# Minibinder design against a Nudix hydrolase domain-containing protein

Target sequence: MNSKLHHIVRAVMIKDEKLLVAEYIGHHYFLPGGHVEVGESAENALRRELREELGVNCSIKQFLGVIENQWQAKETLHHEINHIFEIDSNELKSDFTPISKESHLAFHWIDFNKENINCYTIMPTPSVKELLERKLSDELLTFWISNF

Starting binder, 71 residues: MTELERILSNPELANKVARIFLKTNPKFKKAIDELVDKYPYFSLTKKERKEADKEFKEKLADAYKEWERNQ

This is the structural model for those sequences.
Amino acid sequence: MNSKLHHIVRAVMIKDEKLLVAEYIGHHYFLPGGHVEVGESAENALRRELREELGVNCSIKQFLGVIENQWQAKETLHHEINHIFEIDSNELKSDFTPISKESHLAFHWIDFNKENINCYTIMPTPSVKELLERKLSDELLTFWISNF
Amino acid sequence: MTELERILSNPELANKVARIFLKTNPKFKKAIDELVDKYPYFSLTKKERKEADKEFKEKLADAYKEWERNQ
Repeated sequence: MNSKLHHIVRAVMIKDEKLLVAEYIGHHYFLPGGHVEVGESAENALRRELREELGVNCSIKQFLGVIENQWQAKETLHHEINHIFEIDSNELKSDFTPISKESHLAFHWIDFNKENINCYTIMPTPSVKELLERKLSDELLTFWISNF
Repeated sequence: MTELERILSNPELANKVARIFLKTNPKFKKAIDELVDKYPYFSLTKKERKEADKEFKEKLADAYKEWERNQ
């Protein structure tokens, strides 16, 4: 059995009480972000990913915590470590939605409230839901959440 | 430029057409579900995102050609 470790960074961007989410068209939602490359700090990886995905420069407001996720694909066990940062950008406004250059993906500003956190399946579940609920209630504690 | 080429070169238009086929074409829906299983988008590398986008466009093109033949 093979194993693979993923080091991923993801963004929580809230503007005008709206959260930016990514969607795989018609399937599921997730927080924008991507893999940290060898030789790259997590914060720089997140800035690079968001520049590539959104075309904007972003600032790190704070570290929110870690989400660990695990899944099996064929003969490979995947272990994912997500570093979650709150970010902002003065180059984005909540009334303009960036257009993804990847046809299978879309971005959305959704009202950041309990109903939408529950309605939108933002992957990986349930860890992202728990993190967002704590952010909404202004619990400013760094989180470490595992789905295994 | 064919209409299909126009759709595939415009991500926003491709998104709109894909959403229609997700509702109206079970074969396309199944193909996209299989694609998501192959490339779980919450953990894709940059290379995998590029490969997934290419496969998505291929499945969208297949669905469009099928729709076009049945007009």

The site on the target, a Nudix hydrolase domain-containing protein, includes aromatic and nonpolar residues (Y24, I25, F30, W71, M123), an acidic helix face (E49, E52, E53) and a loop running from I99 to H104. The starting binder meets it with helices 2, 3 and 4 and with the loop between the last two, called the central loop here. All structures and effects on binding are computed rather than measured, so they may be mistaken.

Each candidate is made from the best design so far and compared with it. Edits always refer to binder residues, and they carry forward only where stated.

1. The candidate combines L22K and Y41F. L22, in helix 2, rests on target I25, and Y41, in the central loop, lies against target Y24, F30 and L105. Predicted binding is reduced, and the binder can no longer be placed with confidence. A charge beside nonpolar target I25 may be unfavorable, or the lost tyrosine hydroxyl may matter.

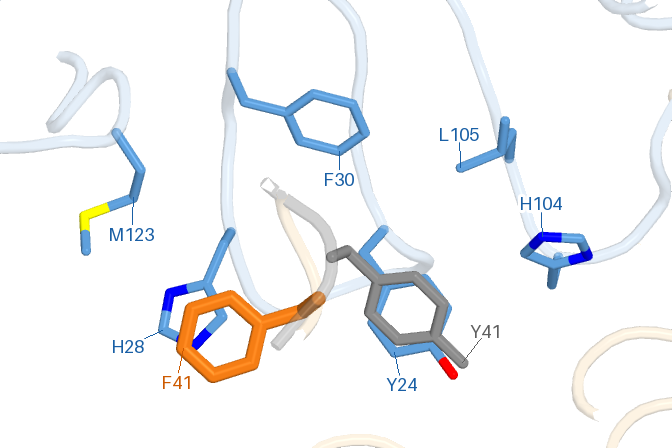
Y41F near target Y24, F30 and L105, with the old side chain in gray, the new one in orange and target residues in blue. Dashes in these pictures mark polar contacts in a single prediction; the description keeps to bonds found in a majority of the models.

2. D33R changes a helix 3 residue that grazes target H27, and R49H replaces a helix 4 arginine that forms salt bridges with target E49, E53 and E102. The pair reduces predicted binding and leaves no reliable model of the complex. Histidine is shorter and mostly neutral, so it probably cannot satisfy the acidic cluster, though D33R may contribute.

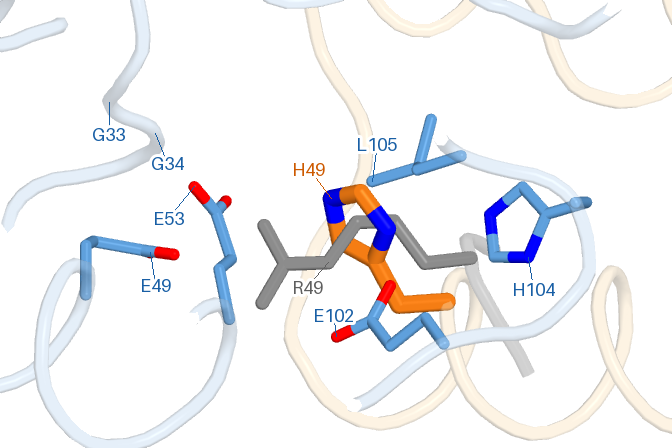
R49H with target E49, E53 and E102.

3. V36N and F56N introduce two asparagines. V36, in helix 3, contacts target Y24 and H27, while F56, in helix 4, covers target S103 and H104. Predicted binding is greatly reduced, with the binder's position uncertain. Small polar amides are likely poor substitutes for nonpolar packing at one or both sites.

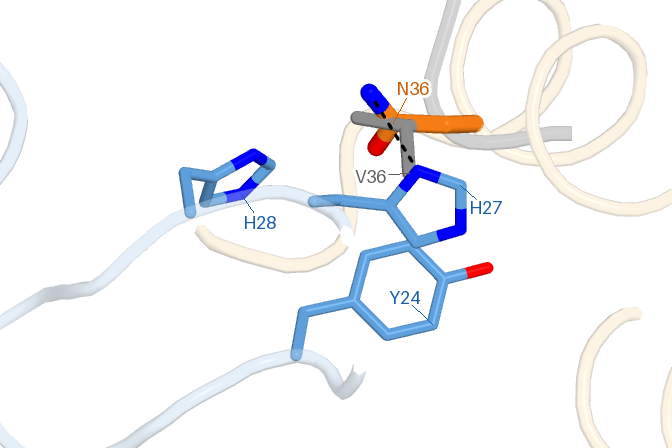
V36N with target Y24, H27 and H28.

4. D37Q and K38E alter neighbors in helix 3, neither of which has a steady target contact. Predicted binding is improved, and both edits carry forward. Q37 still makes no lasting contact, but E38 forms a salt bridge with target K74. That charge pairing is the likelier cause, although it is not tested alone. Elsewhere, binder K46 now sits near the like-charged target R48.

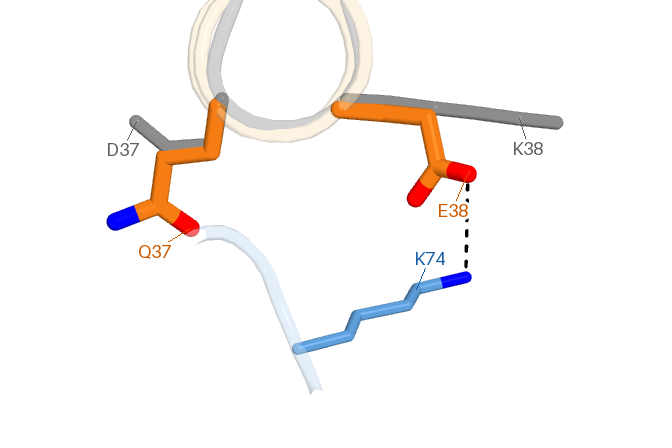
K38E and D37Q with target K74.

5. L13E changes a helix 2 residue with no steady target contact, and I32V shortens a helix 3 residue that brushes target Y24. Predicted binding is essentially unchanged. E13 stays out of the interface and V32 keeps the light touch, which may explain the tolerance. Binder S43 gains a backbone hydrogen bond to target H35, and binder K46 moves off target R48, without net benefit.

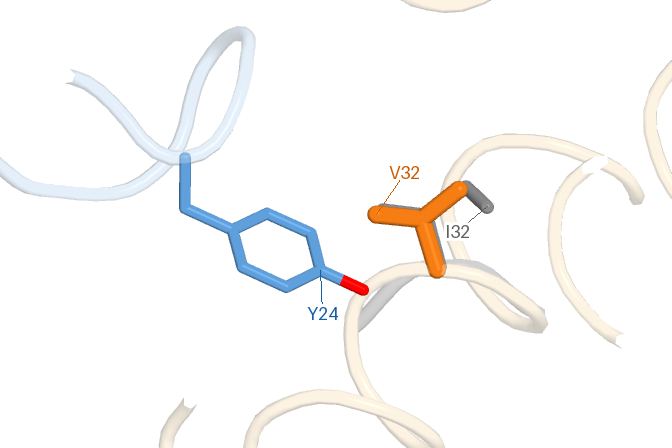
I32V with target Y24.

6. F42I is paired with F56N. F42, in the central loop, sits among target H28, F30, W71 and M123, with its backbone hydrogen-bonded to target R10. F56 lies on target S103 and H104. There is a large reduction in predicted binding, and no dependable placement emerges. F56N also appears in candidate 3, which casts suspicion on it, but a branched isoleucine may fit the loop poorly too.

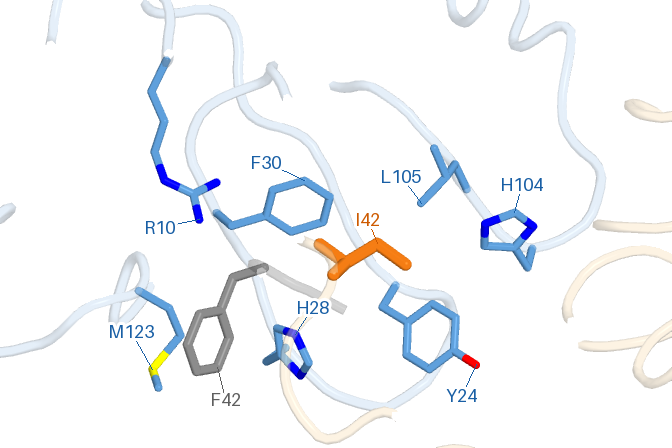
F42I with target R10, H28, F30 and M123.

7. L22V shortens the side chain resting on target I25, and F56W enlarges the ring on target S103 and H104. Predicted binding is reduced. V22 contacts target G26 instead of I25, while W56 keeps both of that position's contacts and adds target Y24. The lost leucine packing may outweigh this addition, or tryptophan may be too bulky.

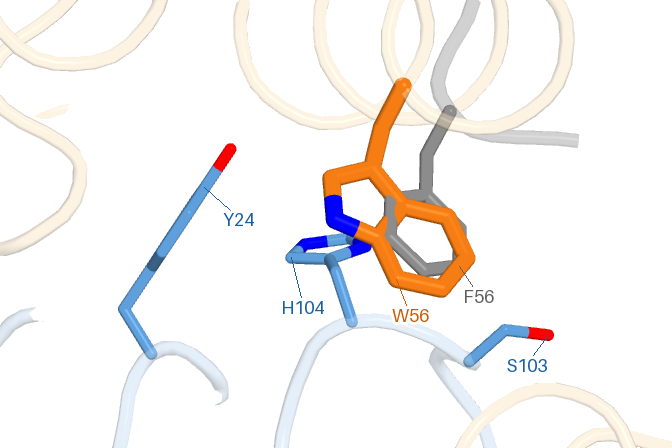
F56W with target Y24, S103 and H104.

8. N15Q lengthens a helix 2 residue that touches target I25 and hydrogen-bonds to the backbone of target S103. A52Q extends a helix 4 residue that just reaches target H104. The edits leave predicted binding about unchanged. Q15 bonds to the backbone of target L105 and contacts target I25, S103 and A106. Q52 bonds to target Y24 and lies against it and target H104. Losses elsewhere may cancel these gains, as binder Y41 leaves target L105 and binder E48 loses its salt bridge to target K4.

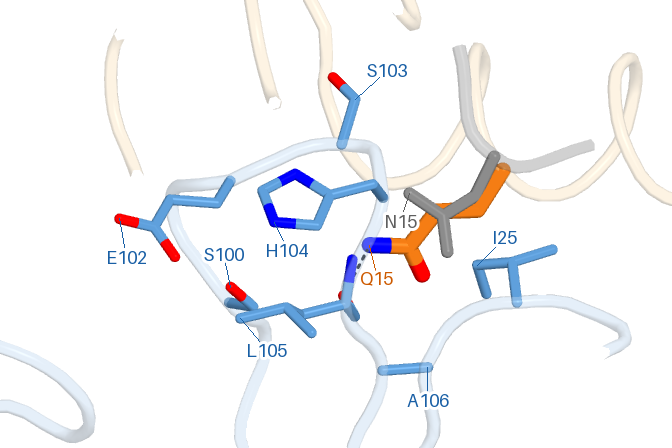
N15Q with target I25, S103, L105 and A106.

9. R19N replaces a helix 2 arginine that pairs with target E23 and leans on target I25, and I32K adds a charge at a position skimming target Y24. Predicted binding is sharply reduced, and the complex is not modelled confidently. Asparagine cannot make the salt bridge, which is a plausible cause, although the lysine may also be unwelcome.

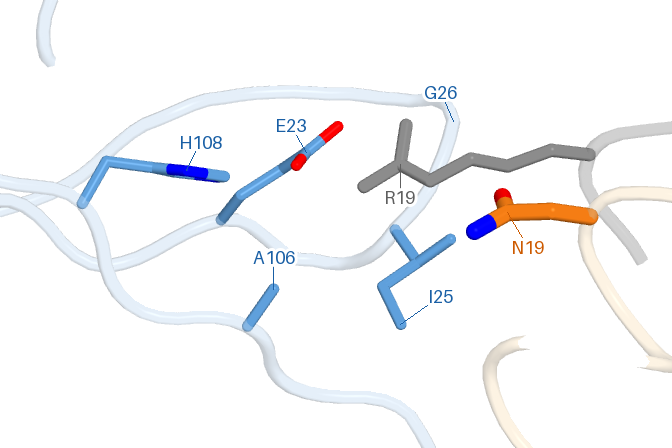
R19N with target E23 and I25.

10. L8Y and E38Y introduce two tyrosines. L8, in helix 1, lightly touches target S103, and E38 forms the salt bridge with target K74. The result is reduced predicted binding. Y8 finds no steady contact, and Y38 lies against target K74 without the charge pairing, consistent with a preference for an acid here. Binder N15 also loses its hydrogen bond to target S103, while binder D53 gains one.

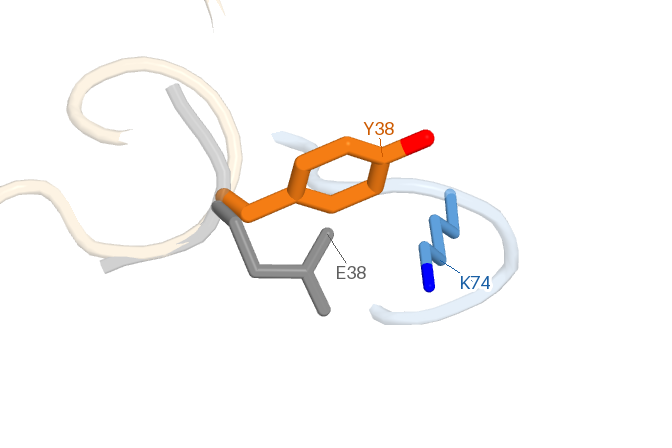
E38Y with target K74.

11. L44G changes a central loop residue whose backbone bonds to target H35. K46R changes a helix 4 residue that pairs with target E52 near target R48. Predicted binding is roughly unchanged. G44 only grazes target H35, while R46 forms salt bridges with target E37 and E52, and binder R49 also reaches target E52. Both arginines lie near target R48, so repulsion and the lost backbone bond may offset the new pairs.

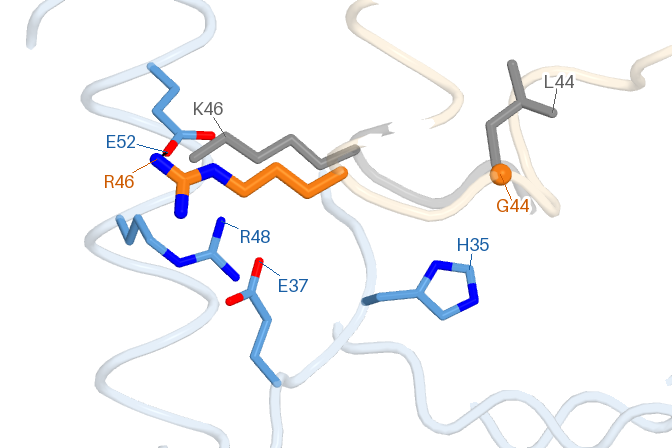
K46R and L44G with target H35, E37, R48 and E52.

12. F42G is combined with A52Q. F42 contacts target H28, F30, W71 and M123 and bonds through its backbone to target R10, while A52 just reaches target H104. Predicted binding is greatly improved, and both edits carry forward. G42 merely brushes target Y24 and F30, and Q52 packs against and hydrogen-bonds to target H104. Other contacts shift: binder Y41 leaves target Y24, F30 and H104, binder Y39 bonds to target K4, the binder E38 backbone bonds to target W71, and binder I32 meets target H27. Glycine may let the loop settle differently. A52Q brings no net gain in candidate 8, which points toward F42G, but neither edit is isolated.

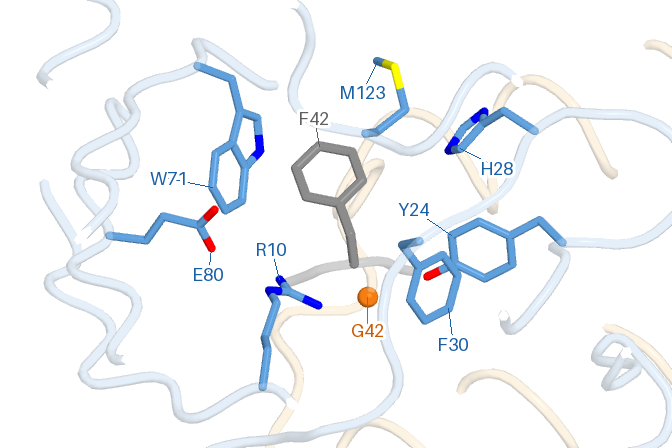
F42G with target R10, Y24, H28, F30, W71 and M123.

13. P11H changes a helix 2 residue in slight contact with target S100, K101 and S103, and F56Q replaces the ring lying on target I25, S103 and H104. Predicted binding is strongly reduced. H11 contacts target E102 and S103, Q56 retains only target H104, and binder Q52 loses its hold on that histidine. This fits a need for phenylalanine at binder position 56, though removing the proline could also matter.

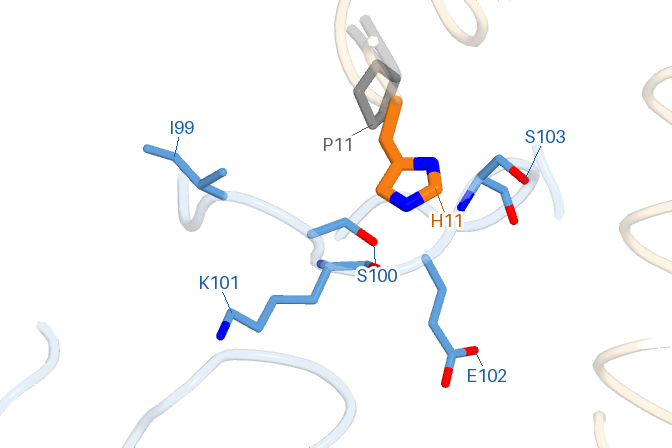
P11H with target I99 through S103.

14. N15Q returns, now with A18G, also in helix 2. N15 touches target I25 and bonds to the backbone of target S103, and A18 grazes target I25. Together they improve predicted binding, and both carry forward. Q15 keeps the target I25 contact, adds target A106 and bonds to the backbone of target L105. Its longer reach may help, but given candidate 8, any benefit seems to depend on the surrounding design. G18 still only grazes target I25, so contacts do not explain any share it has.

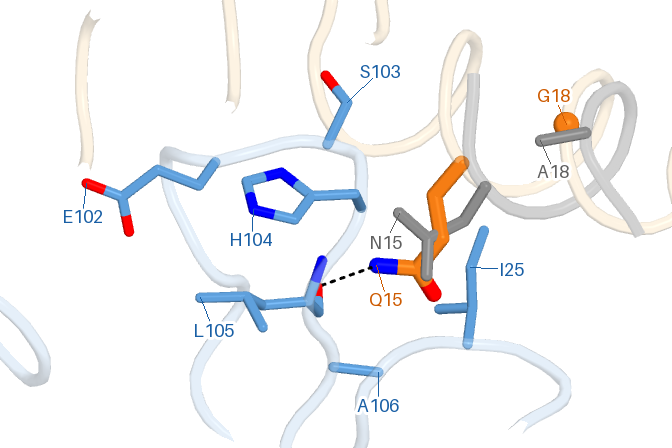
N15Q and A18G with target I25, S103, L105 and A106.

15. L22F enlarges the residue on target I25. P40G replaces a central loop proline that rests on target W71 and bonds through its backbone to target H28. Predicted binding is reduced. F22 shifts to target G26 and H27, G40 scarcely meets target W71, and binder E38 loses its backbone bond to that tryptophan. Leucine may simply fit target I25 better, and proline's rigidity may support the loop.

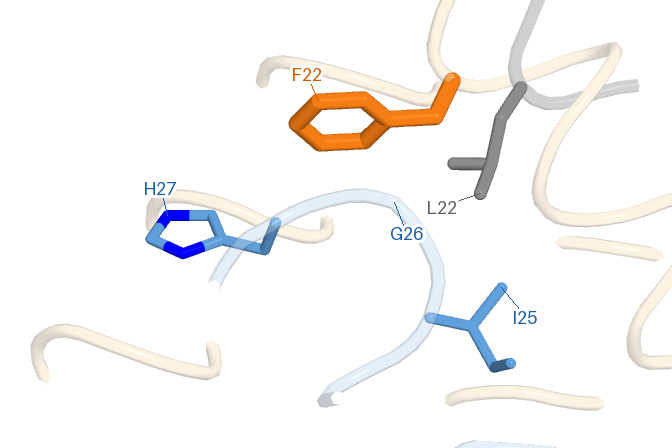
L22F with target I25, G26 and H27.

16. E48V and D53N remove two acids from helix 4. E48 pairs with target K4, while D53 contacts target E102 and H104 and bonds to the backbone of target S103. Predicted binding comes out about unchanged. V48 has no steady contact, and N53 keeps the backbone bond and adds a hydrogen bond to target E102. The salt bridge to target K4 may be dispensable, or its loss may be compensated.

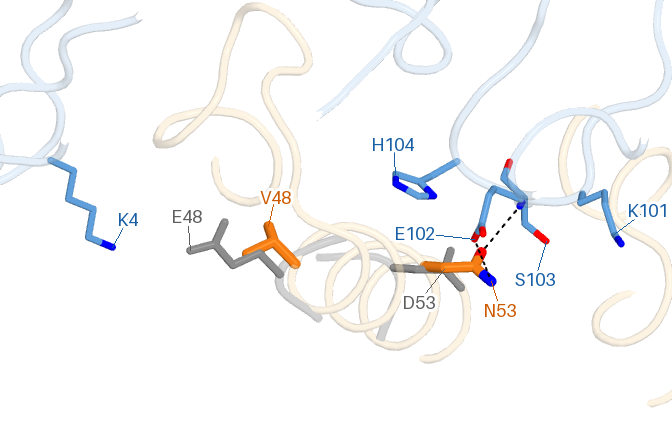
D53N and E48V with target K4, E102, S103 and H104.

17. R49N and D53R move an arginine one turn along helix 4. R49 forms salt bridges with target E49 and E53, and D53 lies against target E102 through H104. Predicted binding is greatly reduced. N49 hydrogen-bonds to target H104, and R53 pairs with target E102 but lacks the backbone bond to target S103. The new salt bridge probably cannot replace those to the acidic helix.

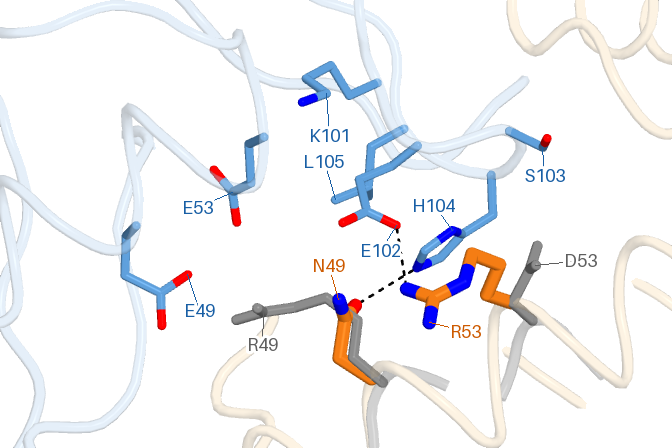
R49N and D53R with target E49, E53, E102 and H104.

18. D33E lengthens a residue that now hydrogen-bonds to target H27, and L44S changes one that lightly touches target Y24 and H35. This candidate has reduced predicted binding. E33 contacts target H27 without the hydrogen bond, and S44 keeps the same faint contacts. Binder R49 loses its salt bridge to target E53, and binder Q52 loses target Y24. These losses may account for the result, but which edit causes the distant ones is unclear.

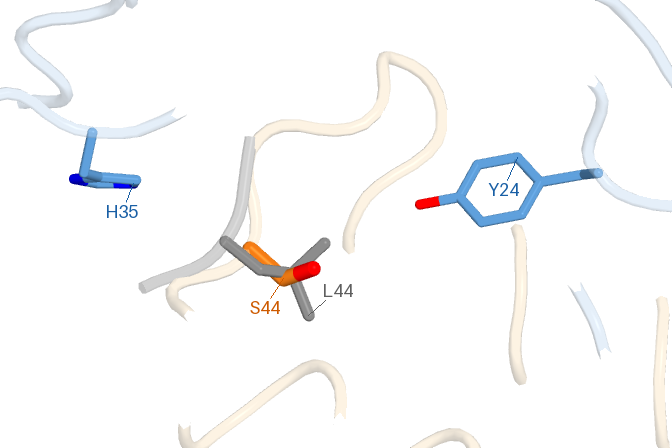
L44S with target Y24 and H35.

The best design overall is candidate 14, which carries N15Q, A18G, D37Q, K38E, F42G and A52Q. Its predicted binding is greatly improved over the start, and its interface is modelled with confidence.

Final sequence: MTELERILSNPELAQKVGRIFLKTNPKFKKAIDELVQEYPYGSLTKKERKEQDKEFKEKLADAYKEWERNQ

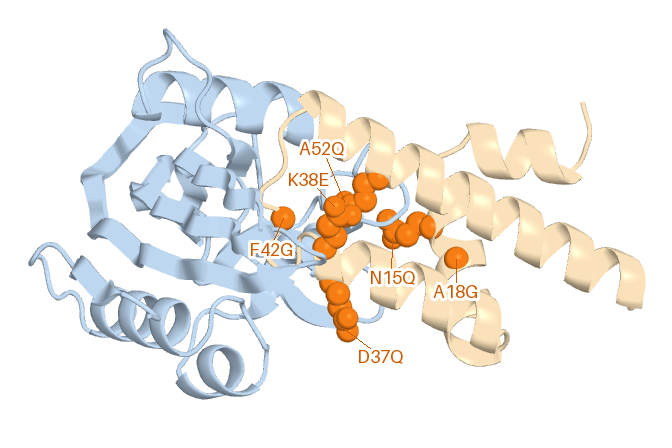
The final complex, with the target in pale blue, the binder in pale orange and side chains that differ from the start as orange spheres.

The predictions favor a binder that complements the target's charges, although paired edits make each positional preference an inference. Binder R49 faces target E49 and E53, binder R19 pairs with target E23, and binder E38 pairs with target K74. Either lysine or arginine at binder position 46 can meet target E52.

Around target I25 and the S103 to A106 stretch, the predictions favor leucine at binder position 22 and phenylalanine at 56, with binder Q15 and D53 (or N53) hydrogen-bonding to the target backbone. Nonpolar binder V36 and polar binder D33 and Q52 between them engage target Y24, H27 and H104. The favored central loop keeps proline at 40 and has glycine at 42. In that arrangement, binder Y41 lies against target N69, W71, M123 and P124, and binder S43 hydrogen-bonds to target R10 and E80.

The edits to avoid, on these predictions, are those that remove the binder's arginine at 19 or 49, put polar amides at 36 or 56, change the size of the side chain at 22, 33 or 56, or take away the acid at 38 or the proline at 40.